The starting design is a 120-residue nanobody directed at an unannotated protein from an Actinomycetes bacterium, possibly just one domain of it.

Target sequence: MEPLRWALMEASSLNIHQVSFTSSLANTAIDAAERELHVRYGPFAELPGLEASTFEPPTGVFLVATNSLGVVGGVGVRGITPHIGEVKRLWVHDEARRQGVASSLMSAVEEASCDLGFSMLVLETGPLQPEAVSLYHSLGFDQVDELPVSVSTHHEAIRFTKQIRA

Starting nanobody: EVQLAESGGGLVEPGGSLRLSCAASGRTLEIYALGWGRQAPGKQRELVATIKKDGTTKYVDSVKGRFTISRDNAKNTVYLQMNSLKPEDTAVYYCNARIDGGGDWILESWGQGTQVTVSS

A model of the two together, with the target as the first chain:
Amino acid sequence: MEPLRWALMEASSLNIHQVSFTSSLANTAIDAAERELHVRYGPFAELPGLEASTFEPPTGVFLVATNSLGVVGGVGVRGITPHIGEVKRLWVHDEARRQGVASSLMSAVEEASCDLGFSMLVLETGPLQPEAVSLYHSLGFDQVDELPVSVSTHHEAIRFTKQIRA
Amino acid sequence: EVQLAESGGGLVEPGGSLRLSCAASGRTLEIYALGWGRQAPGKQRELVATIKKDGTTKYVDSVKGRFTISRDNAKNTVYLQMNSLKPEDTAVYYCNARIDGGGDWILESWGQGTQVTVSS
């Protein structure tokens, strides 16, 4: 089937929409992202608690991507200041990778961030995630030595900022 | 990147004690969560003890009360005190250092391992 395979339709079936951070769709995306982090740390892995209210309007938003197979990605943004949002929890399902899902999620969260009144997005990623680094460069993020606001800054973090429309 | 080197393993009789040390270089340990894992023959590696940078510790049930993890940031070293050793504790023990980037990324390093053998 690679006939219409490529084709087709997968591209047209992607749906990106806002959900409550505590919804079952958000939990699916967050649990999947968490599982990827837990693979080497098992029951001792403890993610920092995220306050659900910071990912709800008007202070933030959480988005999921779905297709005919289910939840295939997620991303959130939370306000660090009234004008600066932090992007967190970008995740794309392995079977949906290289189909533009991450780029679509990031475009959607940028648009939602503008609607929330943010003029800048910030984020951190790790030194062992070259695909993420390449993605953020391709989306117009600038790599910086330090963020303009303090988030969970670690010496090893790779940091990005992007001015978005105010 | 932090580099980790374990020492202190050896042969010990059941009921005996050993103290493992792990020296770090390249980076200070102060910002890391630290741990000890072990891999018995034919089994997967498992973490058995962890210590956060704030000093909070956790242990798997099979070693609670017998093993104590500690850290000495001034010496850039993490320790595992192992008491009341049992044959099932026989394994290669690995030091672990981890930074969790707010749930969005991880940087993790393991040492090369030190053998602990508990046998009469």

Residues are numbered sequentially along each chain, without an antibody numbering scheme. All structures and outcomes here are computed, with binding judged from predicted interfaces and never measured.

The nanobody makes most of its contacts through CDR3. Its D104 pairs with target K88 and R89, while W105 and L107 lie against the target's T125 to L128 stretch and the loop around E156. CDR2 and nearby framework residues cover target F44 and form salt bridges to target E46. At the edges, binder R27 pairs with target E156, and binder E108 with target R40.

## Candidate 1: position 103

G103->M puts a long side chain on a CDR3 glycine that only grazes target L37, L47, P48 and R89. The swap is predicted to be damaging, and the nanobody no longer has a reliable pose. The loop may lack room for methionine, or need a bend that glycine makes easily.

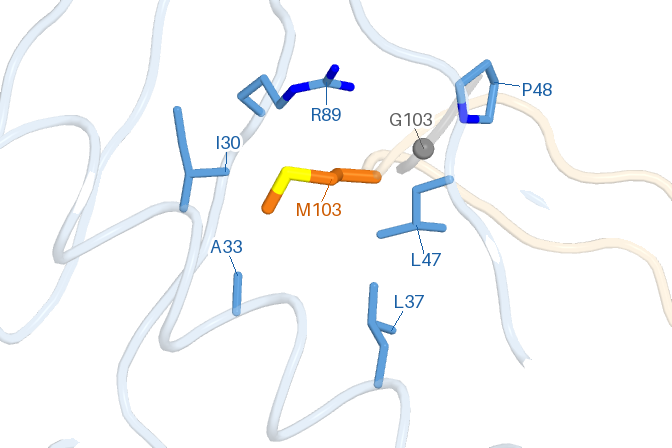
G103->M near target L37, L47, P48 and R89, with the old side chain gray, the new one orange and target residues blue. Throughout, dashed lines are the polar contacts of just the one model drawn; the text goes by what most predictions agree on, which may be fewer bonds.

## Candidate 2: positions 58, 102 and 104

In K58->R/G102->P/D104->Y, the old lysine touches target F44 and E46, the glycine backbone hydrogen-bonds to target R89, and the aspartate pairs with target K88 and R89. Together they are predicted to be damaging, leaving the placement uncertain. Lost charge pairing and a proline-stiffened loop are both plausible causes.

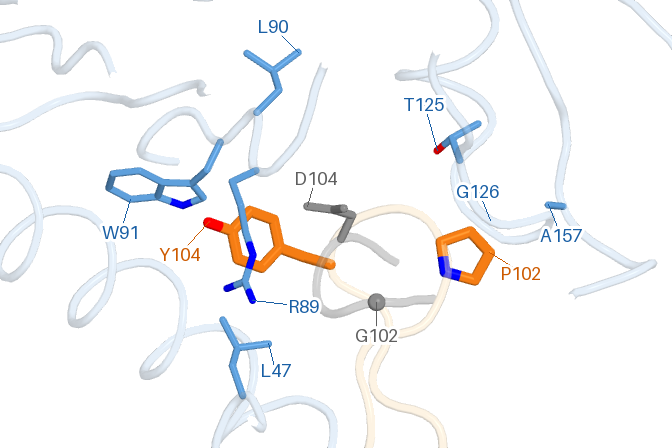
D104->Y and G102->P near target R89, L90 and W91.

## Candidate 3: position 100

D100->Y replaces a CDR3 aspartate that brushes target E46, P48 and H154. This is predicted to be advantageous, and it becomes the best design so far. The tyrosine packs against target A45, although binder L47 loses contact with target F44. A ring probably suits this largely nonpolar loop better than an acid close to target E46.

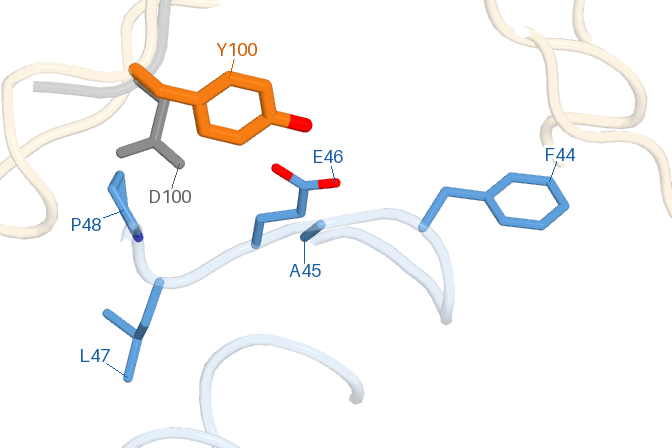
D100->Y beside the target loop from F44 to P48.

## Candidate 4: positions 31, 50 and 107

I31->H/T50->I/L107->Y changes a residue in each CDR. I31 scarcely reaches target E156, T50 rests on target F44, and L107 lies against target P127, L128 and E156.

The trio is predicted to be advantageous and is carried forward. H31 makes no lasting contact, while I50 and Y107 keep their predecessors' partners. Binder Y32 gains a hydrogen bond to target E156, and binder L47 returns to target F44. Isoleucine against phenylalanine and tyrosine against proline are both sensible pairings, but no single swap can be credited.

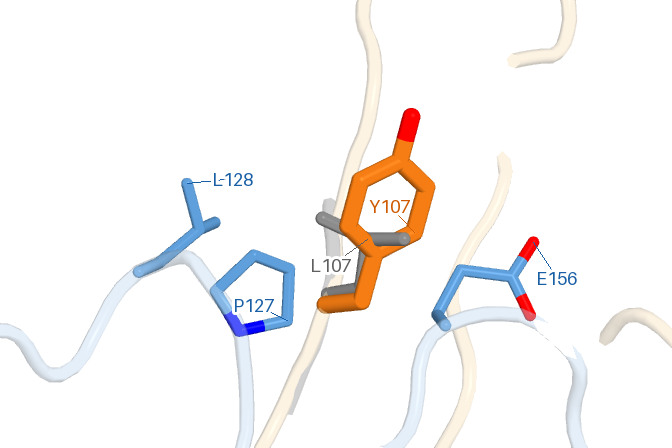
L107->Y with target P127, L128 and E156.

## Candidate 5: positions 27, 32 and 103

R27->G/Y32->W/G103->A alters an arginine now just skimming target H155 and E156, the tyrosine bonded to E156, and the glycine near target P48 and R89. The set is predicted to be severely damaging, with no dependable pose. Tryptophan lacks tyrosine's hydroxyl, and alanine may restrict the CDR3 bend.

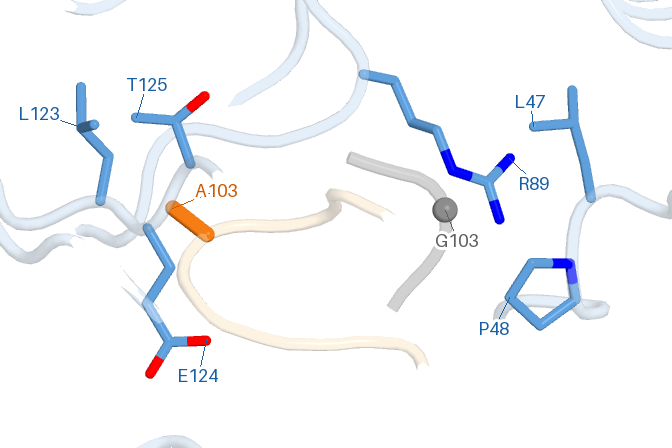
G103->A near target L47, P48 and R89, overlaid on the earlier pose.

## Candidate 6: position 100

Y100->D restores the original aspartate in place of the ring on target A45. Reverting is predicted to be strongly damaging. The aspartate settles against target P48 instead, and the result supports the idea that this spot prefers a large, uncharged side chain.

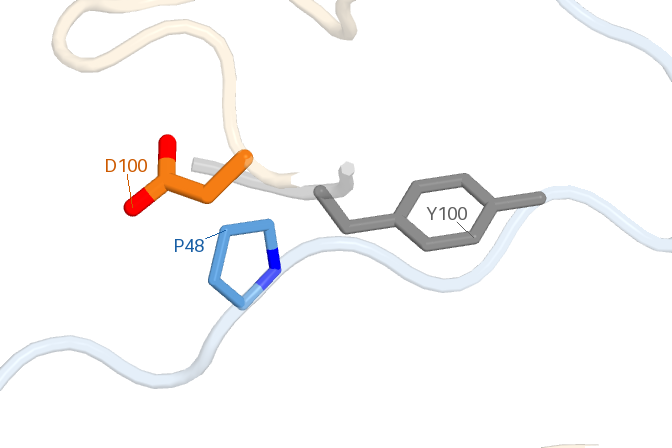
Y100->D beside target P48, with the old binder overlaid on the new pose.

## Candidate 7: position 108

E108->R reverses the charge of a CDR3 residue now packed against target Y41. This one swap is predicted to be highly damaging, and no convincing pose remains. Target R40, the glutamate's partner in the starting design, might repel an arginine, though the current contacts do not establish that.

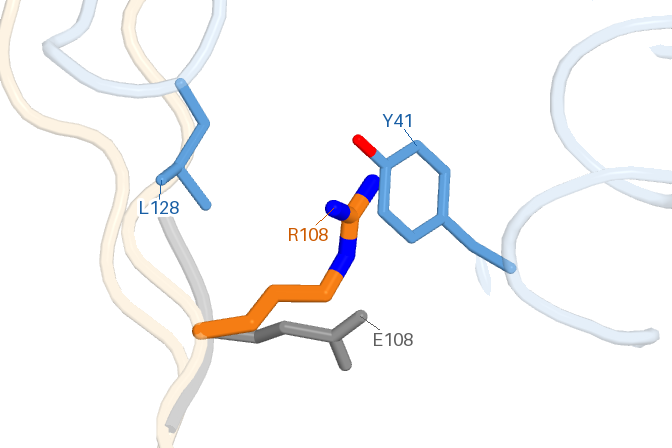
E108->R near target Y41 and L128, overlaid on the earlier pose.

## Candidate 8: positions 58, 98 and 99

K58->Y/R98->H/I99->G touches both ends of the site. K58 sits on target F44, R98 packs on target Y41 and hydrogen-bonds to its backbone, and I99 meets target H154 and E156. The combination is predicted to be very damaging, and the complex cannot be placed with confidence. Histidine may fall short of arginine's reach, while glycine leaves no side chain to pack.

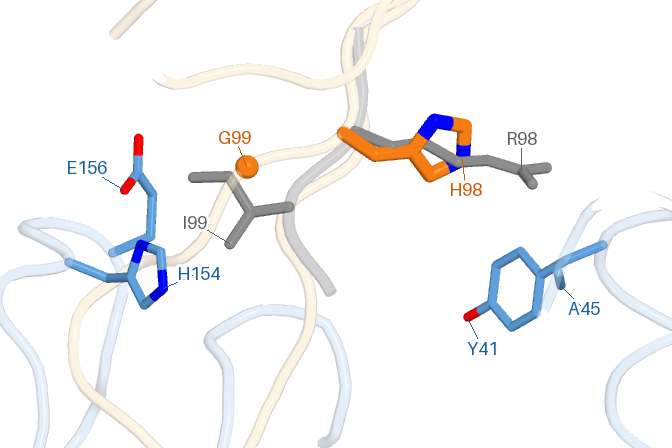
R98->H and I99->G with target Y41, H154 and E156, overlaid on the earlier pose.

## Candidate 9: positions 98, 107 and 108

With R98->H/Y107->D/E108->D, the residues changed are R98 and E108, both on target Y41, and the ring covering target P127, L128 and E156. This is predicted to be heavily damaging and yields no trustworthy pose. One suspect is aspartate 107, which gives up nonpolar surface and brings negative charge toward target E156.

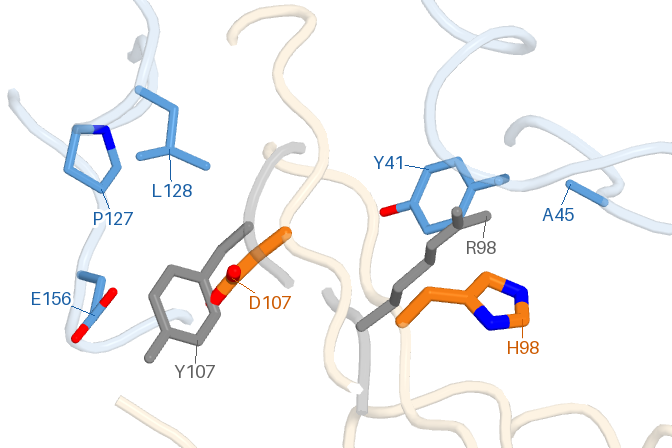
Y107->D and R98->H with target Y41, P127, L128 and E156.

## Candidate 10: positions 99, 102 and 104

I99->H/G102->E/D104->R reworks the middle of CDR3. I99 packs on target H154 and E156, and the G102 backbone now bonds to target K88. D104 pairs with K88 and bonds to the target R89 backbone, though it also lies near the like-charged target E86.

The swaps are predicted to be severely damaging, with no settled pose. Arginine might suit E86, but facing K88 it could turn attraction into repulsion. The other two swaps may contribute as well.

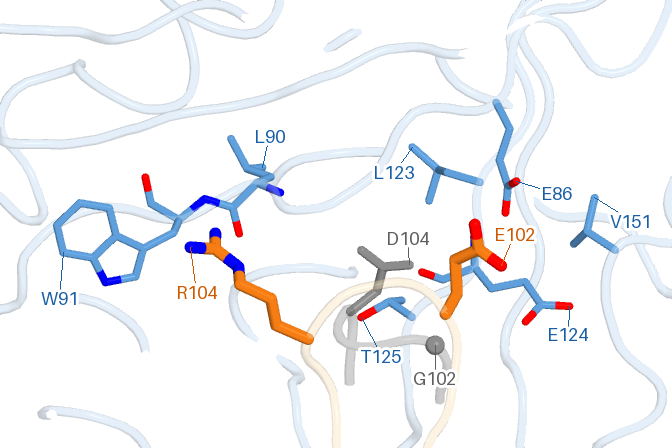
D104->R and G102->E near target E86, L90 and E124, overlaid on the earlier pose.

## Candidate 11: position 32

Y32->A trims away the CDR1 ring whose side chain reaches toward target E156, its hydrogen-bond partner. Even alone, it is predicted to be strongly damaging, and the pose becomes unreliable. The bond probably matters, and the ring may also brace the neighboring loops.

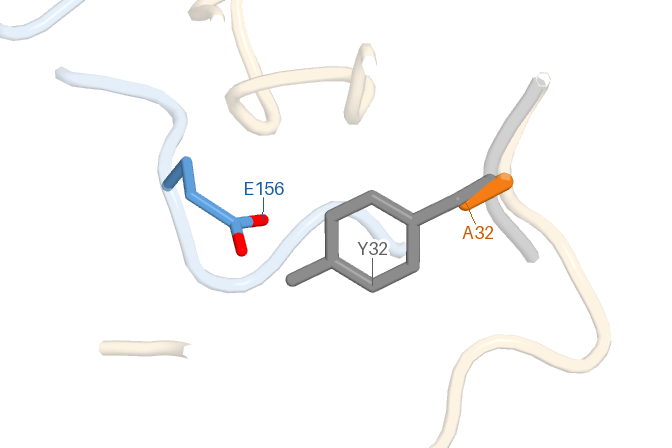
Y32->A beside target E156, overlaid on the earlier pose.

## Candidate 12: positions 27, 98 and 107

R27->D/R98->Y/Y107->M replaces the arginine at the fringe of target H155 and E156, the arginine bonded to target Y41, and the tyrosine over target P127, L128 and E156. The result is predicted to be very damaging, although a pose survives.

D27 puts like charge near target E156, Y98 packs on target Y41 without the backbone bond, and M107 loses target L128. Binder H31, L47 and Y100 gain packing on target H155, Y41 and L47 respectively, apparently too little to compensate.

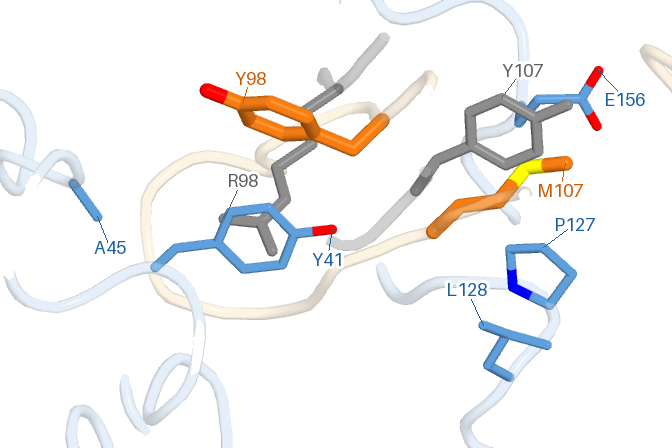
Y107->M and R98->Y with target Y41, P127, L128 and E156.

## Candidate 13: positions 98, 105 and 107

R98->L/W105->V/Y107->R removes the arginine on target Y41, the tyrosine on target P127 and L128, and a tryptophan spanning target E124 to G126, H154, E156 and A157. These swaps are predicted to be highly damaging, and no clear binding mode emerges. Valine is unlikely to fill the tryptophan's space, and leucine's side chain cannot hydrogen-bond.

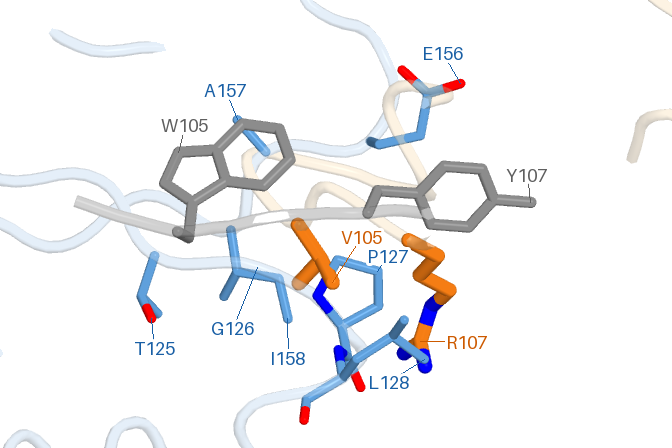
W105->V and Y107->R with target T125 to L128 and E156, overlaid on the earlier pose.

## Candidate 14: positions 27, 98 and 105

R27->G/R98->T/W105->Y shrinks the arginine near target H155, the arginine on target Y41, and the tryptophan between target G126 and H154. The group is predicted to be heavily damaging, again without a firm pose. Keeping an aromatic ring at 105 is not enough here, perhaps because tyrosine covers less surface or threonine 98 is too short.

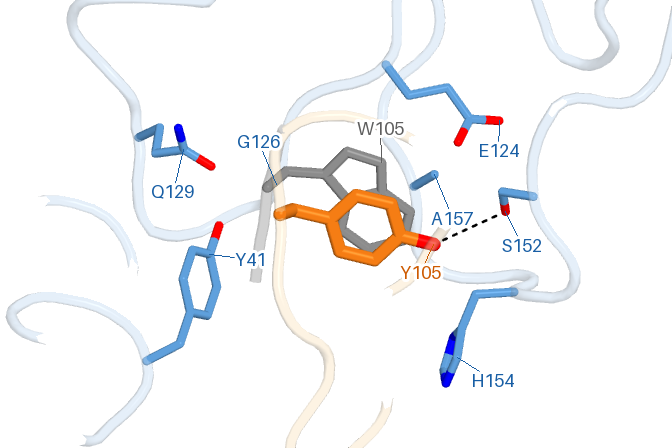
W105->Y among target E124, G126, H154 and A157.

## Candidate 15: positions 102, 105 and 107

G102->Q/W105->I/Y107->W changes the glycine bonded to target K88 and the rings lying on target G126 and P127. It is predicted to be severely damaging, with the placement left in doubt. A tryptophan at 107 probably cannot stand in for one at 105, and glutamine may hinder the turn at 102.

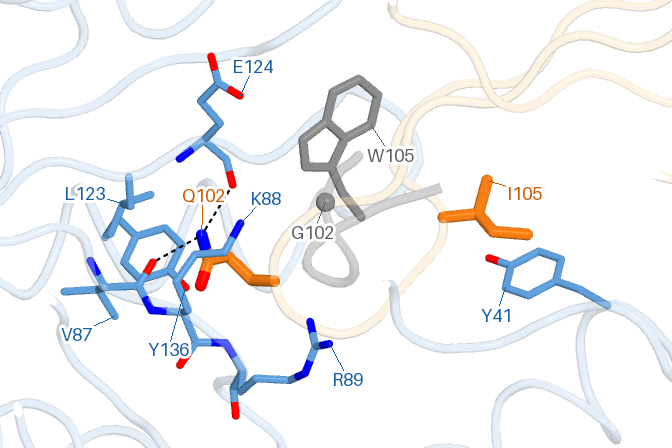
W105->I and G102->Q near target K88, R89 and E124.

## Candidate 16: positions 52, 59 and 108

In K52->L/Y59->D/E108->D, K52 gives up a salt bridge to target E46, Y59 only brushes target F44, and E108 packs on target Y41. The combination is predicted to be advantageous, making it the best design so far.

The new side chains do little directly: L52 has no consistent partner, D59 grazes target F44, and D108 grazes target Y41 and L128. However, binder V60 now packs on target P43, and binder R98 trades packing on Y41 for added hydrogen bonds to the target backbone at P43 and F44. This resettling may explain the gain, though which swap drives it is unknown.

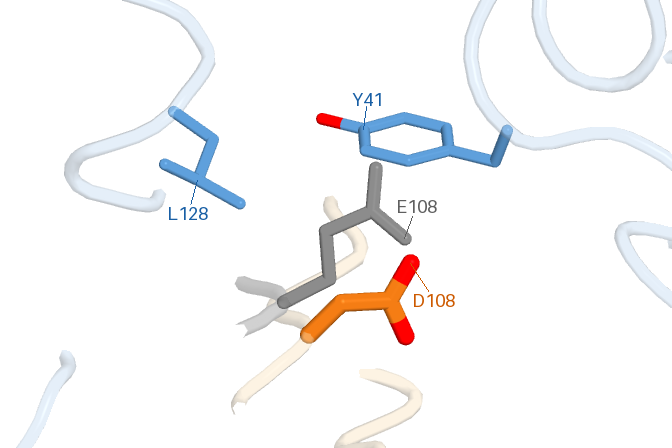
E108->D near target Y41 and L128.

## Candidate 17: positions 58, 103 and 107

K58->Q/G103->S/Y107->N puts neutral polar residues in place of the lysine on target F44 and E46, the glycine near target P48, and the tyrosine on target P127 and L128. This is predicted to be very damaging, and no credible pose is found. With K52 gone, glutamine removes the remaining salt bridge to target E46. Lost flexibility at 103 and packing at 107 could matter as much.

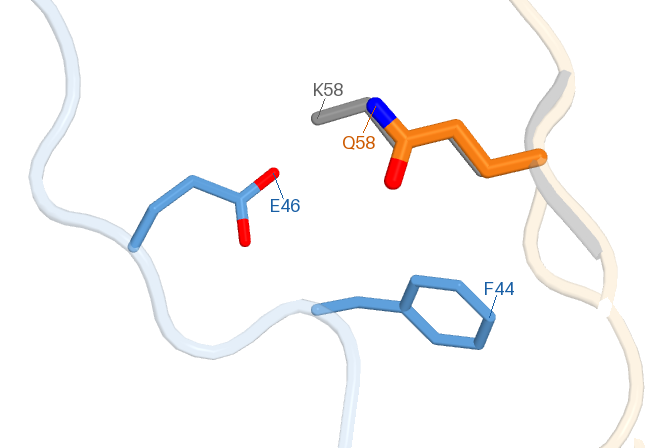
K58->Q with target F44 and E46, overlaid on the earlier pose.

## Candidate 18: positions 98, 106 and 107

R98->K/I106->V/Y107->W makes conservative swaps in CDR3. R98 bonds to the backbone of target Y41, P43 and F44. I106 packs on target Y41 and A45, with backbone bonds to Y41 and Q129, and Y107 covers target P127, L128 and E156.

The set is predicted to be strongly damaging. K98 hardly reaches target Y41, V106 shifts from target A45 to L37 and loses its bond to Y41, and W107 keeps the same partners. Binder V60 leaves target P43, while binder G102 and D104 gain interactions with target R89. Lysine retains the charge but probably cannot reproduce arginine's spread of hydrogen bonds.

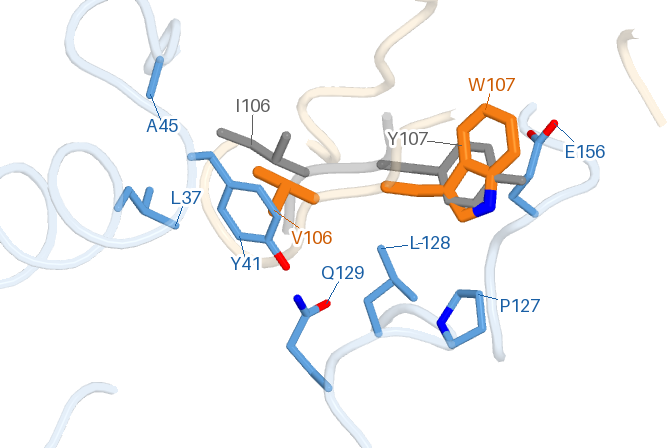
I106->V and Y107->W with target L37, Y41, P127 and L128.

## What the predictions favor

The best design overall is candidate 16, carrying I31->H/T50->I/K52->L/Y59->D/D100->Y/L107->Y/E108->D. It is predicted to be far better than the start, with a moderately confident interface.

Final nanobody: EVQLAESGGGLVEPGGSLRLSCAASGRTLEHYALGWGRQAPGKQRELVAIILKDGTTKDVDSVKGRFTISRDNAKNTVYLQMNSLKPEDTAVYYCNARIYGGGDWIYDSWGQGTQVTVSS

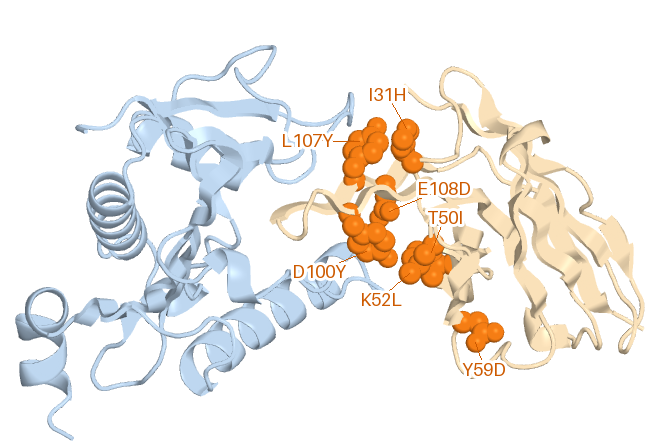
The final complex, with the target pale blue, the binder pale orange and side chains that differ from the start as orange spheres.

Along the target's Y41 to E46 stretch, the predictions favor nonpolar cover for F44 from binder L47, I50 and V60, with K58 pairing with target E46. They also favor binder I106 against target Y41, arginine at 98 to bond with the target backbone, and tyrosine at 100, which ends up hydrogen-bonded to the backbone of target F44.

Across the rest of the site, they favor an acid at binder 104 facing target K88, and broad rings at 105 and 107 over target T125 to L128. Binder I99 packs on target H154 and E156, and binder Y32 supplies a hydrogen bond to E156.

The clearest things to avoid, each tested alone, are alanine at 32, aspartate at 100, methionine at 103 and arginine at 108. Replacing K58, R98, I99, G102, D104 or W105 also fares poorly in every prediction, but always alongside other swaps, so the case for each is less certain.